# Changing a nanobody's interface with a RelE/ParE family toxin

The target was a type II toxin-antitoxin system RelE/ParE family toxin from Synechococcus lacustris, or possibly one domain of it: MIDFAFHPEAQNEFKFSIDIYEEYEKSLGHKFAVEVFRTVERILMYPDAWPFINSSIRRCLLRRFPYGIIYAYNKQKEEIIVLAVMHLHRDPKYWVYRV

The starting binder was a 121-residue nanobody: QVQLQESGGGVVGPGGSLRLACAFSGRIPSTYAIAWFRQTPGEERDFVAAIARVVDYTSYGDFVEGRFTITRDNAKNTVNLQMNFLKPEDTADYYCAAIRFTGDTEEADYWGQGTQVTVSS

Co-folded model of the target and the binder:
Amino acid sequence: MIDFAFHPEAQNEFKFSIDIYEEYEKSLGHKFAVEVFRTVERILMYPDAWPFINSSIRRCLLRRFPYGIIYAYNKQKEEIIVLAVMHLHRDPKYWVYRV
Amino acid sequence: QVQLQESGGGVVGPGGSLRLACAFSGRIPSTYAIAWFRQTPGEERDFVAAIARVVDYTSYGDFVEGRFTITRDNAKNTVNLQMNFLKPEDTADYYCAAIRFTGDTEEADYWGQGTQVTVSS
């Protein structure tokens, strides 16, 4: 069983993005949160299936939202760490120092 | 084997408060939430609140209307439901459960035995 955790800054991005969507439309923040969890479930089911975006970090795209889950997978520890909940039009380098 | 045990139920007057606790043990997957449901005789269980296990995200049923707060204590493996401004309509058996936090499947994989809350004058 693989466990996951959020880097503290990724958790802040998650919460901030939920608040933005909820301000835009009632319940949309909740729908965004559910899709993040579904995406993490896909990652946990197939942690090696998603493309690398650099030598050690992978991205799995959300469905229906312009976001990706940026994560690292430690096979030996059977752990996933979510490094970012990233809007797809952002420069991907801002999370590099979160490892 | 996952086990969930509720406590803190009781009888209060309208406008009163109760704090429910859910002690859990065993290995619950990290994508799960700990949730509260309630049930009156002859009805389906209603979703009350959920809290994700590894991130600070909570969800509440519409009838809660800001009156309840769900929190977790990871060191003690407990989840608490603070219930304020209780109404007679809140009278029910309250159940703790471990659920997938995805919205498409609200069927819990693990249930506690329940604790009764009665709001009466």
């Amino acid at each position: 069983m693989i466990d996951f955790a959020f880097h503290p800054e990724a958790q802040n991005e998650f919460k901030f993005s939920i608040d933005i969507y909820e301000e835009y439309e009632k319940s949309l923040g909740h729908k965004f949160a559910v899709e993040v969890f579904r995406t993490v479930e896909r990652i946990l089911m197939y942690p090696d299936a998603w493309p690398f975006i650099n030598s050690s970090i992978r991205r799995c795209l959300l469905r229906r939202f312009p976001y990706g889950i940026i994560y690292a997978y430690n096979k030996q520890k059977e752990e996933i760490i979510v490094l970012a909940v990233m809007h797809l039009h952002r420069d991907p380098k801002y999370w590099v120092y979160r490892v | 084997q996952v086990q969930l045990q509720e406590s803190g139920g009781g009888v209060v007057g309208p406008g009163g408060s109760l704090r429910l606790a859910c002690a859990f043990s065993g290995r619950i997957p990290s994508t799960y939430a700990i949730a509260w449901f309630r049930q009156t005789p002859g009805e389906e269980r209603d979703f009350v609140a959920a809290i994700a296990r590894v991130v600070d995200y909570t969800s509440y049923g519409d009838f809660v209307e800001g009156r309840f707060t769900i929190t977790r204590d990871n060191a003690k493996n407990t989840v608490n439901l603070q219930m304020n401004f209780l109404k007679p309509e809140d009278t029910a058996d309250y159940y703790c459960a471990a659920i997938r936090f995805t919205g498409d499947t609200e069927e819990a994989d693990y249930w506690g035995q329940g604790t009764q809350v009665t709001v009466s004058s």

Numbering is sequential along each chain, not by an antibody scheme. The site joined the target's N-terminal segment (Met1 to Phe6) to a helical surface, where Phe14, Ile18, Ala33, Val34 and Phe37 offered nonpolar contact and Gln11, Lys15, His30, Arg38 and Glu41 offered polar partners. The binder's CDR1 lay along the N-terminal segment, CDR2 reached across the helices, and CDR3 met Phe37 and Glu41.

Every structure and outcome here came from computation, and none from an assay. Each mutant was built on the running best and compared with it.

## 1. Y57E/F101S

The predicted effect of Y57E/F101S was strongly negative. In the binder's CDR2, Tyr57 had packed against target Ile18 and Ala33 and hydrogen-bonded to His30, while Phe101 in CDR3 had rested on target Phe37. With both rings replaced by polar groups, the mutant could not be placed reliably. Lost nonpolar contact was a likely cause, though the two changes could not be separated.

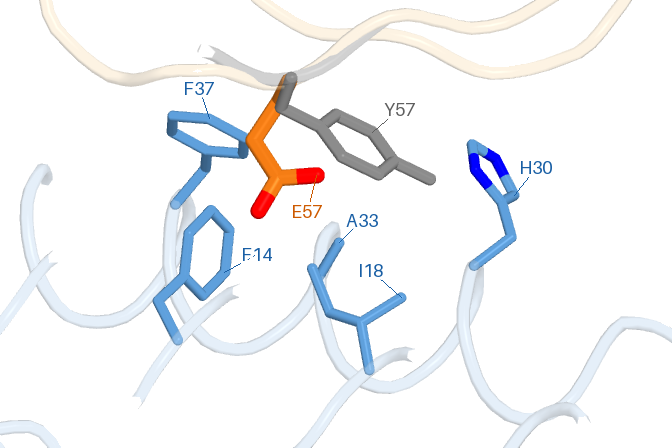
Y57E laid onto the earlier pose near target Ile18, His30, Ala33 and Phe37, with the old side chain gray, the new one orange and target residues blue. In every panel, a dashed line is a polar contact in that particular model; a bond that most other predictions lack is treated as absent in the text.

## 2. D56A

D56A was computed to be neutral. The binder's Asp56, in CDR2, had formed a salt bridge with target Lys15 and a backbone hydrogen bond to Gln11. Alanine only grazed Gln11, and binder Ser30 lost its bond to the backbone of target Phe4. The salt bridge apparently added little, as is common for exposed charge pairs.

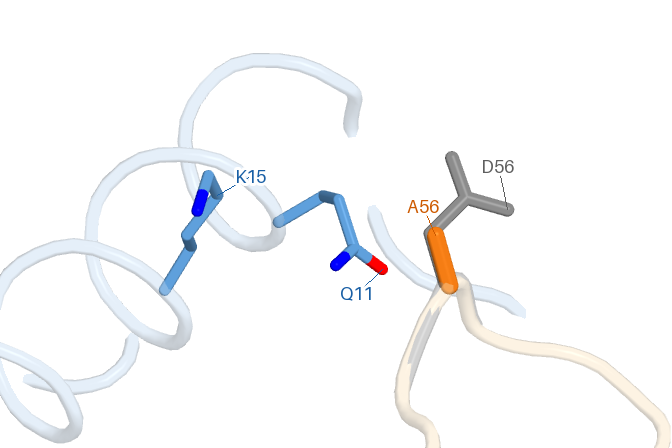
D56A beside target Gln11 and Lys15.

## 3. S59D/R100S

S59D/R100S was computed to be unfavorable. Binder position 59, in CDR2, lost its faint contact with target His30, and position 100, in CDR3, lost its salt bridge to target Glu41. A new hydrogen bond from binder Thr102 to Glu41 and extra CDR3 packing did not compensate. Either change could have been responsible.

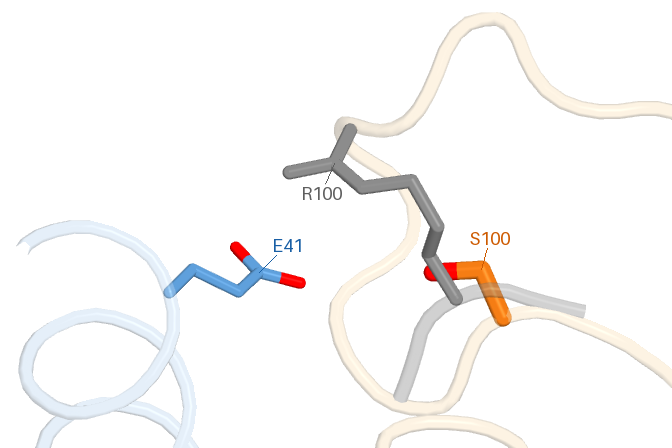
R100S beside target Glu41.

## 4. S30Y

For S30Y, the predicted effect was negative. The binder's Ser30, in CDR1, had packed on target Asp3 and Phe4 and hydrogen-bonded to the Phe4 backbone. Tyrosine kept the packing but bonded to Asp3 instead, and binder Pro29 lost contact with target Met1. A small side chain probably let the loop lie closer to the target's strand.

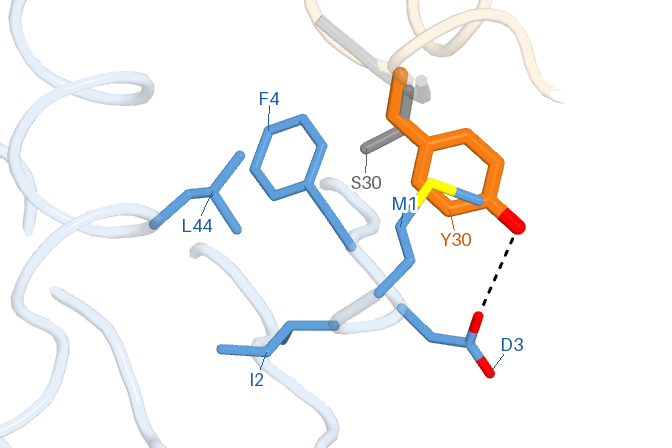
S30Y among target Met1, Ile2, Asp3, Phe4 and Leu44.

## 5. P29V/Y57E

The pair P29V/Y57E was computed to be unfavorable. Binder Val29 packed on target Met1 as proline had, but nearby Arg27 lost its hold on that residue. Binder Glu57 still reached target His30 and Ala33, yet missed Ile18. Both losses were plausible costs, and neither was isolated.

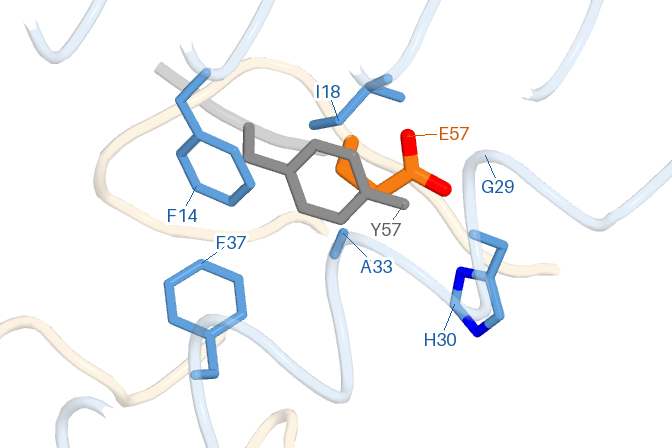
Y57E near target Ile18, His30, Ala33 and Phe37.

## 6. Y57N

Y57N had a strongly negative predicted effect. No dependable binding arrangement remained, and this time the tyrosine was the only residue changed. Asparagine can form hydrogen bonds but is too short and polar to replace a ring spanning target Ile18 and Ala33, which suggested that this packing mattered.

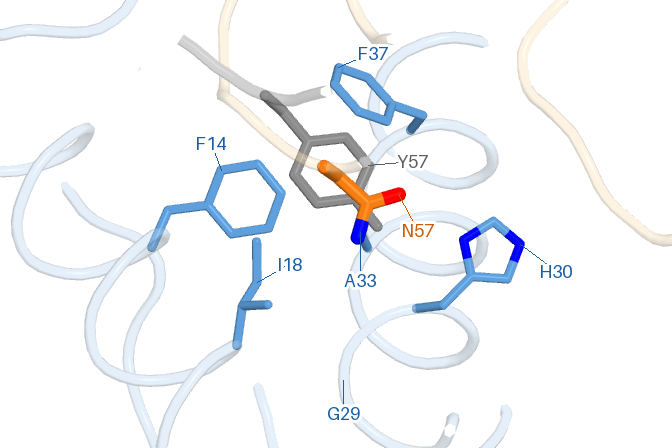
Y57N near target Ile18, His30, Ala33 and Phe37.

## 7. A52R

A52R was computed to be highly unfavorable. The binder's Ala52, in CDR2, had sat against target Phe37, and with arginine there the placement became uncertain. A long, charged side chain probably did not fit this close nonpolar contact.

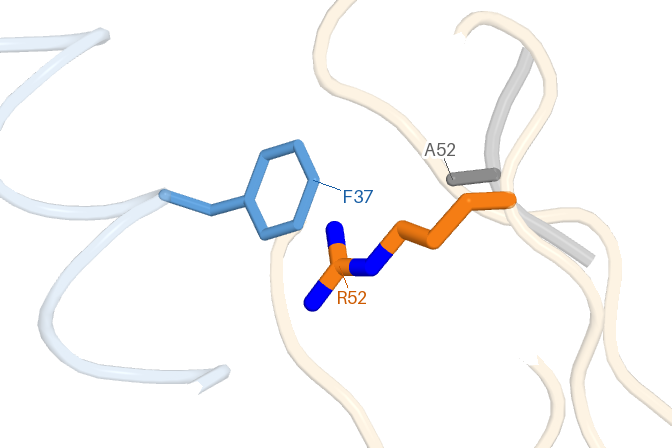
A52R beside target Phe37.

## 8. R100I

The predicted effect of R100I was negative. Isoleucine made no lasting target contact where arginine had paired with target Glu41, and a new hydrogen bond from binder Thr31 to Glu41 did not make up the difference. Both mutants lacking Arg100 had now fallen behind, suggesting that this salt bridge contributed.

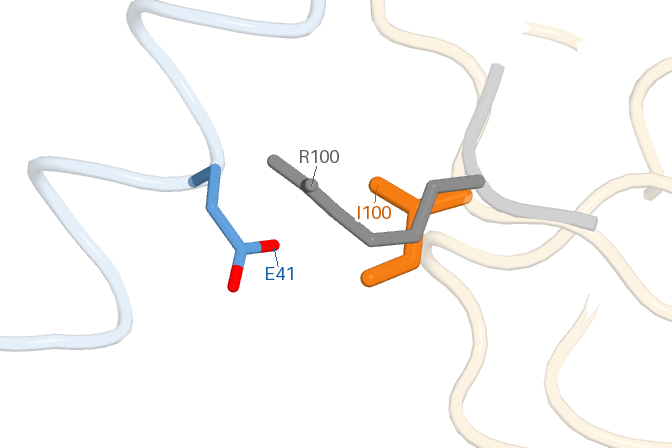
R100I beside target Glu41.

## 9. S30R/Y57K

S30R/Y57K came out as highly unfavorable in the computation, with no reliable model of the complex. It removed both the serine that bonded to the target's Phe4 backbone and the tyrosine that covered target Ile18 and Ala33. The result fitted earlier losses at both positions, without showing which mattered more.

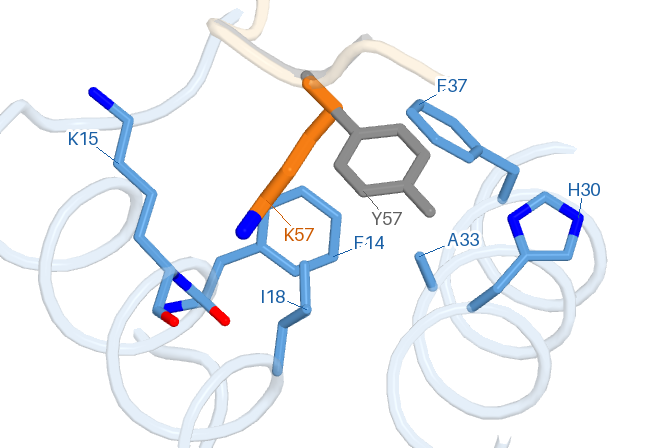
Y57K laid onto the earlier pose near target Lys15, Ile18, His30 and Ala33.

## 10. V54P

With V54P, the predicted effect was negative. In CDR2, valine had packed on target Phe4, and proline added Phe6, Phe37 and a backbone hydrogen bond to Gln11. However, binder Val55 lost target Phe37, and Asp56 lost its packing on target Lys15. Proline's rigid backbone may have gained its own contacts at its neighbors' expense.

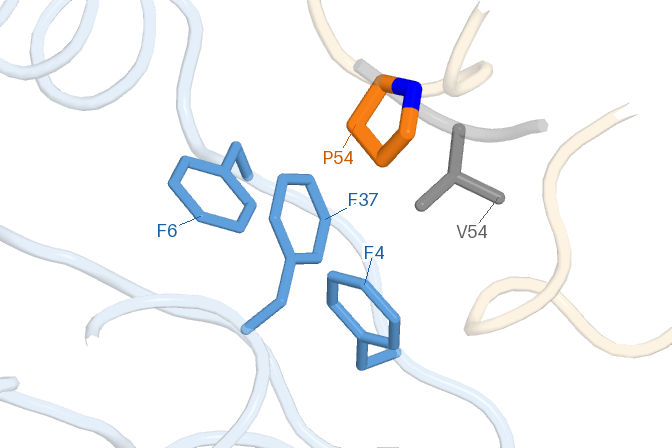
V54P among target Phe4, Phe6 and Phe37.

## 11. F101L/E106P

The predicted effect of F101L/E106P was neutral. Binder Leu101 packed on target Phe37 as phenylalanine had, and Thr102 gained contact with target Phe37 and Glu41. Position 106, also in CDR3, made no persistent contact in either form. Leucine seemed adequate in this setting, at least alongside the proline.

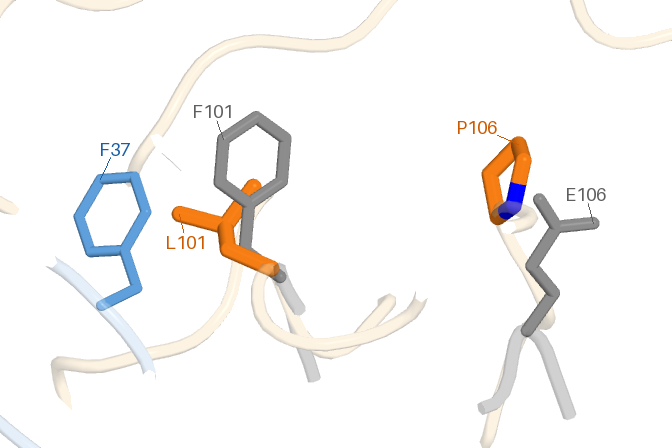
F101L/E106P with target Phe37.

## 12. D104A

D104A made no appreciable computed difference. Neither aspartate nor alanine at this CDR3 position touched the target consistently, so at this stage there was little to lose. The starting design remained the running best.

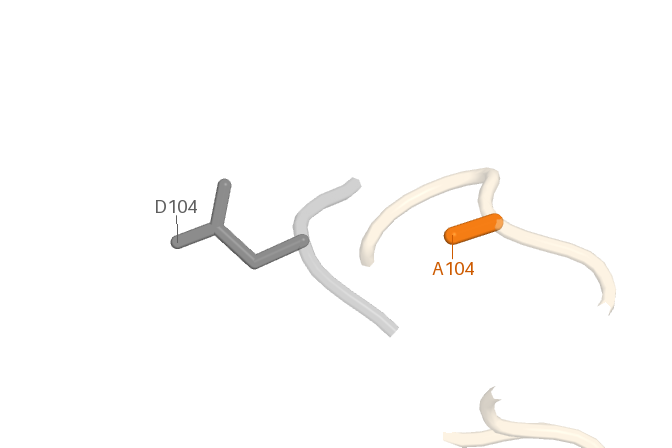
D104A, with the old binder laid onto the new pose and no target residue close enough to draw.

## 13. A52V/S59I

A52V/S59I was also computed to be neutral. Binder Val52 kept the contact with target Phe37, and Ile59 packed on target His30, which serine had only brushed. Binder Thr31 and Val54 gained aromatic contacts, while Asp56 lost its salt bridge to target Lys15. Position 52 appeared to tolerate modest nonpolar growth in this pairing.

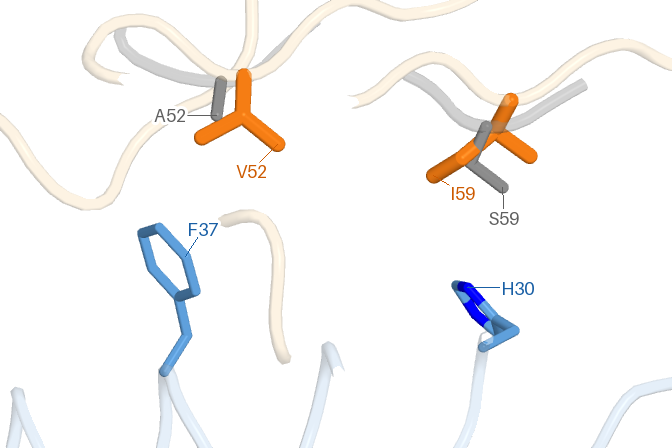
A52V/S59I beside target His30 and Phe37.

## 14. V55T/D56W

The predicted effect of V55T/D56W was positive, and it became the running best. Binder Val55 had packed on target Phe6, Phe14 and Phe37. Threonine kept only Phe6 of these, but added a hydrogen bond to Gln11. Binder Trp56 gave up the salt bridge and packed across target Gln11, Lys15 and Ile18. A broad ring may have suited that helix better than a charge, though neither change could be credited alone.

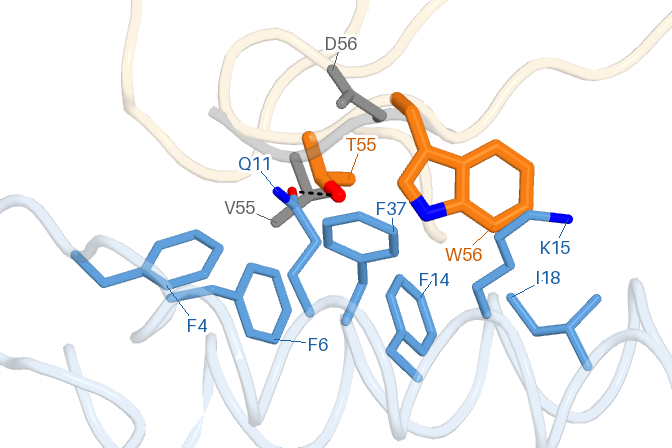
V55T/D56W near target Phe6, Gln11, Phe14, Lys15, Ile18 and Phe37.

## 15. A108N

A108N was computed to be favorable and was carried forward. This CDR3 position had no stable target contact before or after. Elsewhere, binder Ser30 gained a hydrogen bond to target Asp3, Val54 reached target Phe6 and Phe101 reached target Ala33, while Ala52 left target Phe37. An indirect effect on loop shape was possible, but the contacts did not establish a cause.

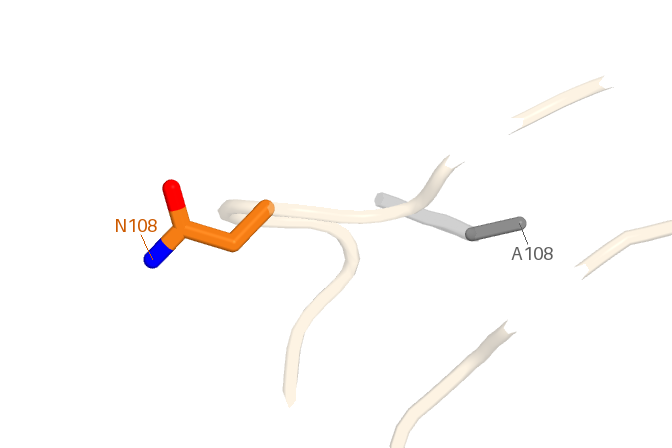
A108N, with the old binder laid onto the new pose and no target residue close enough to draw.

## 16. F101L

On its own, F101L had a strongly negative predicted effect. Binder Phe101 by now covered target Ala33, Val34 and Phe37, whereas leucine reached only Phe37. Binder Tyr57 also lost its packing on target His30. The contrast with mutant 11 may have reflected the ring's wider role in this background, or the absence of E106P.

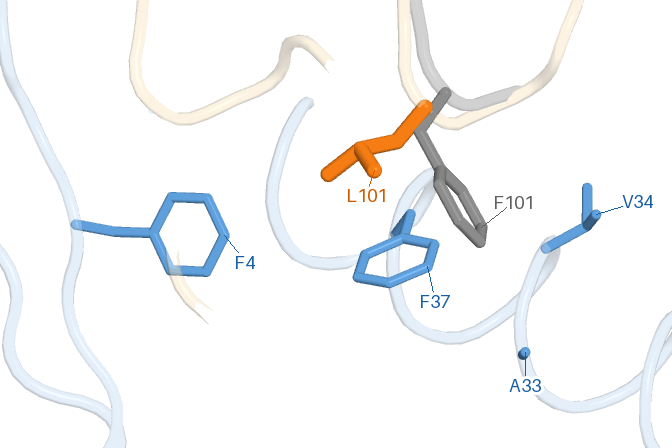
F101L near target Phe4, Ala33, Val34 and Phe37.

## 17. R53H

R53H was computed to be highly unfavorable. In the running best, Arg53 of CDR2 formed a salt bridge with target Asp3. Histidine, shorter and mostly uncharged, made no steady contact, and binder Pro29 and Val54 lost packing on target Met1 and Phe6. Arginine's reach and charge probably helped secure the target's N-terminal segment.

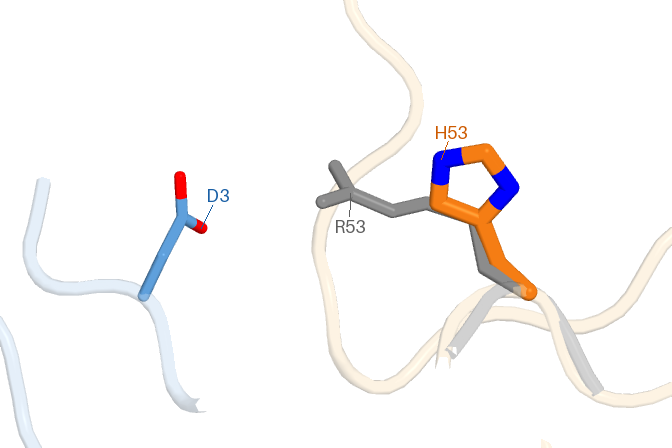
R53H beside target Asp3.

## 18. S59R

For S59R, the predicted effect was positive, making it the new running best. Serine had scarcely reached target His30, but arginine both packed against it and hydrogen-bonded to it, with no contacts lost elsewhere. Isoleucine had supplied packing alone in neutral mutant 13, so length combined with a polar tip may have been the advantage.

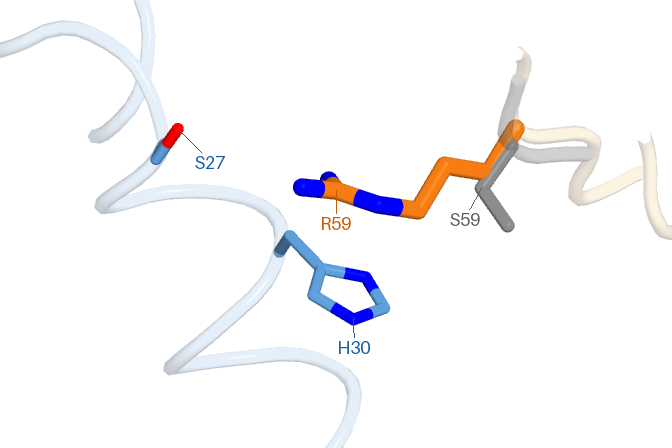
S59R near target Ser27 and His30.

## 19. T55Y

The predicted effect of T55Y was strongly negative. Binder Thr55 had packed on target Phe6 and Gln11 and hydrogen-bonded to the latter. Tyrosine held neither contact, and binder Arg27 and Ser30 lost hydrogen bonds to target Met1 and Asp3. The ring was probably too large for a space that had accepted valine and threonine.

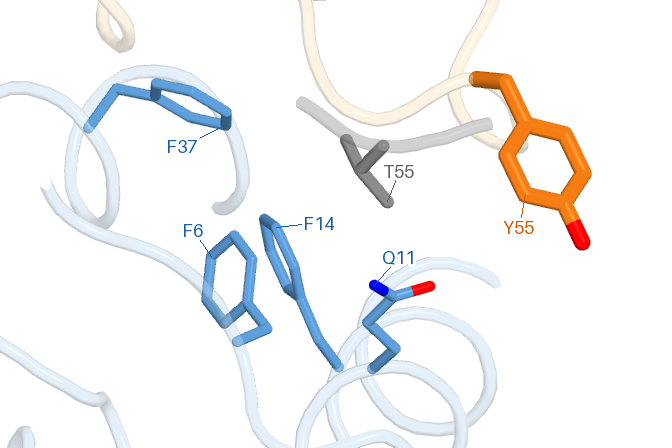
T55Y among target Phe6, Gln11, Phe14 and Phe37.

## The resulting design

The best design overall was mutant 18, carrying V55T/D56W/S59R/A108N: QVQLQESGGGVVGPGGSLRLACAFSGRIPSTYAIAWFRQTPGEERDFVAAIARVTWYTRYGDFVEGRFTITRDNAKNTVNLQMNFLKPEDTADYYCAAIRFTGDTEENDYWGQGTQVTVSS

It was computed to be far more favorable than the start, with a confidently modelled interface. In that model, binder Thr102 also packed on target Val34, Phe37 and Arg38, and Asp104, dispensable earlier, formed a salt bridge with Arg38.

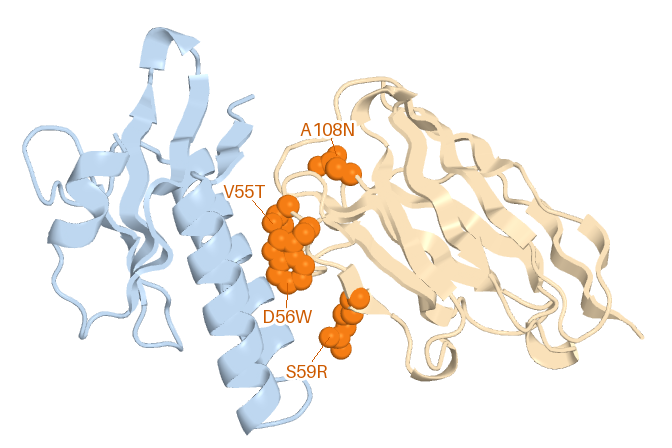
The whole final complex, with the target pale blue, the binder pale orange and side chains that differ from the start as orange spheres.

## What the predictions favored

On the target's helices, the predictions favored aromatic binder residues: Tyr57 over Ile18, His30 and Ala33, and Phe101 over Ala33, Val34 and Phe37. Beside target Gln11 and Lys15, they favored compact Thr55 together with broad Trp56.

Around that packing, they favored binder arginines at 53 for target Asp3, at 100 for Glu41 and at 59 for His30. Along the target's N-terminal strand, small, hydrogen-bonding Ser30 was preferred. Binder Asn108 helped without a clear structural reason.

The changes to avoid, by these predictions, were bulky side chains at binder positions 30, 52 and 55, proline at 54, loss of the ring at 57 or, in the improved interface, at 101, and removal of the positive charges facing target Asp3 and Glu41.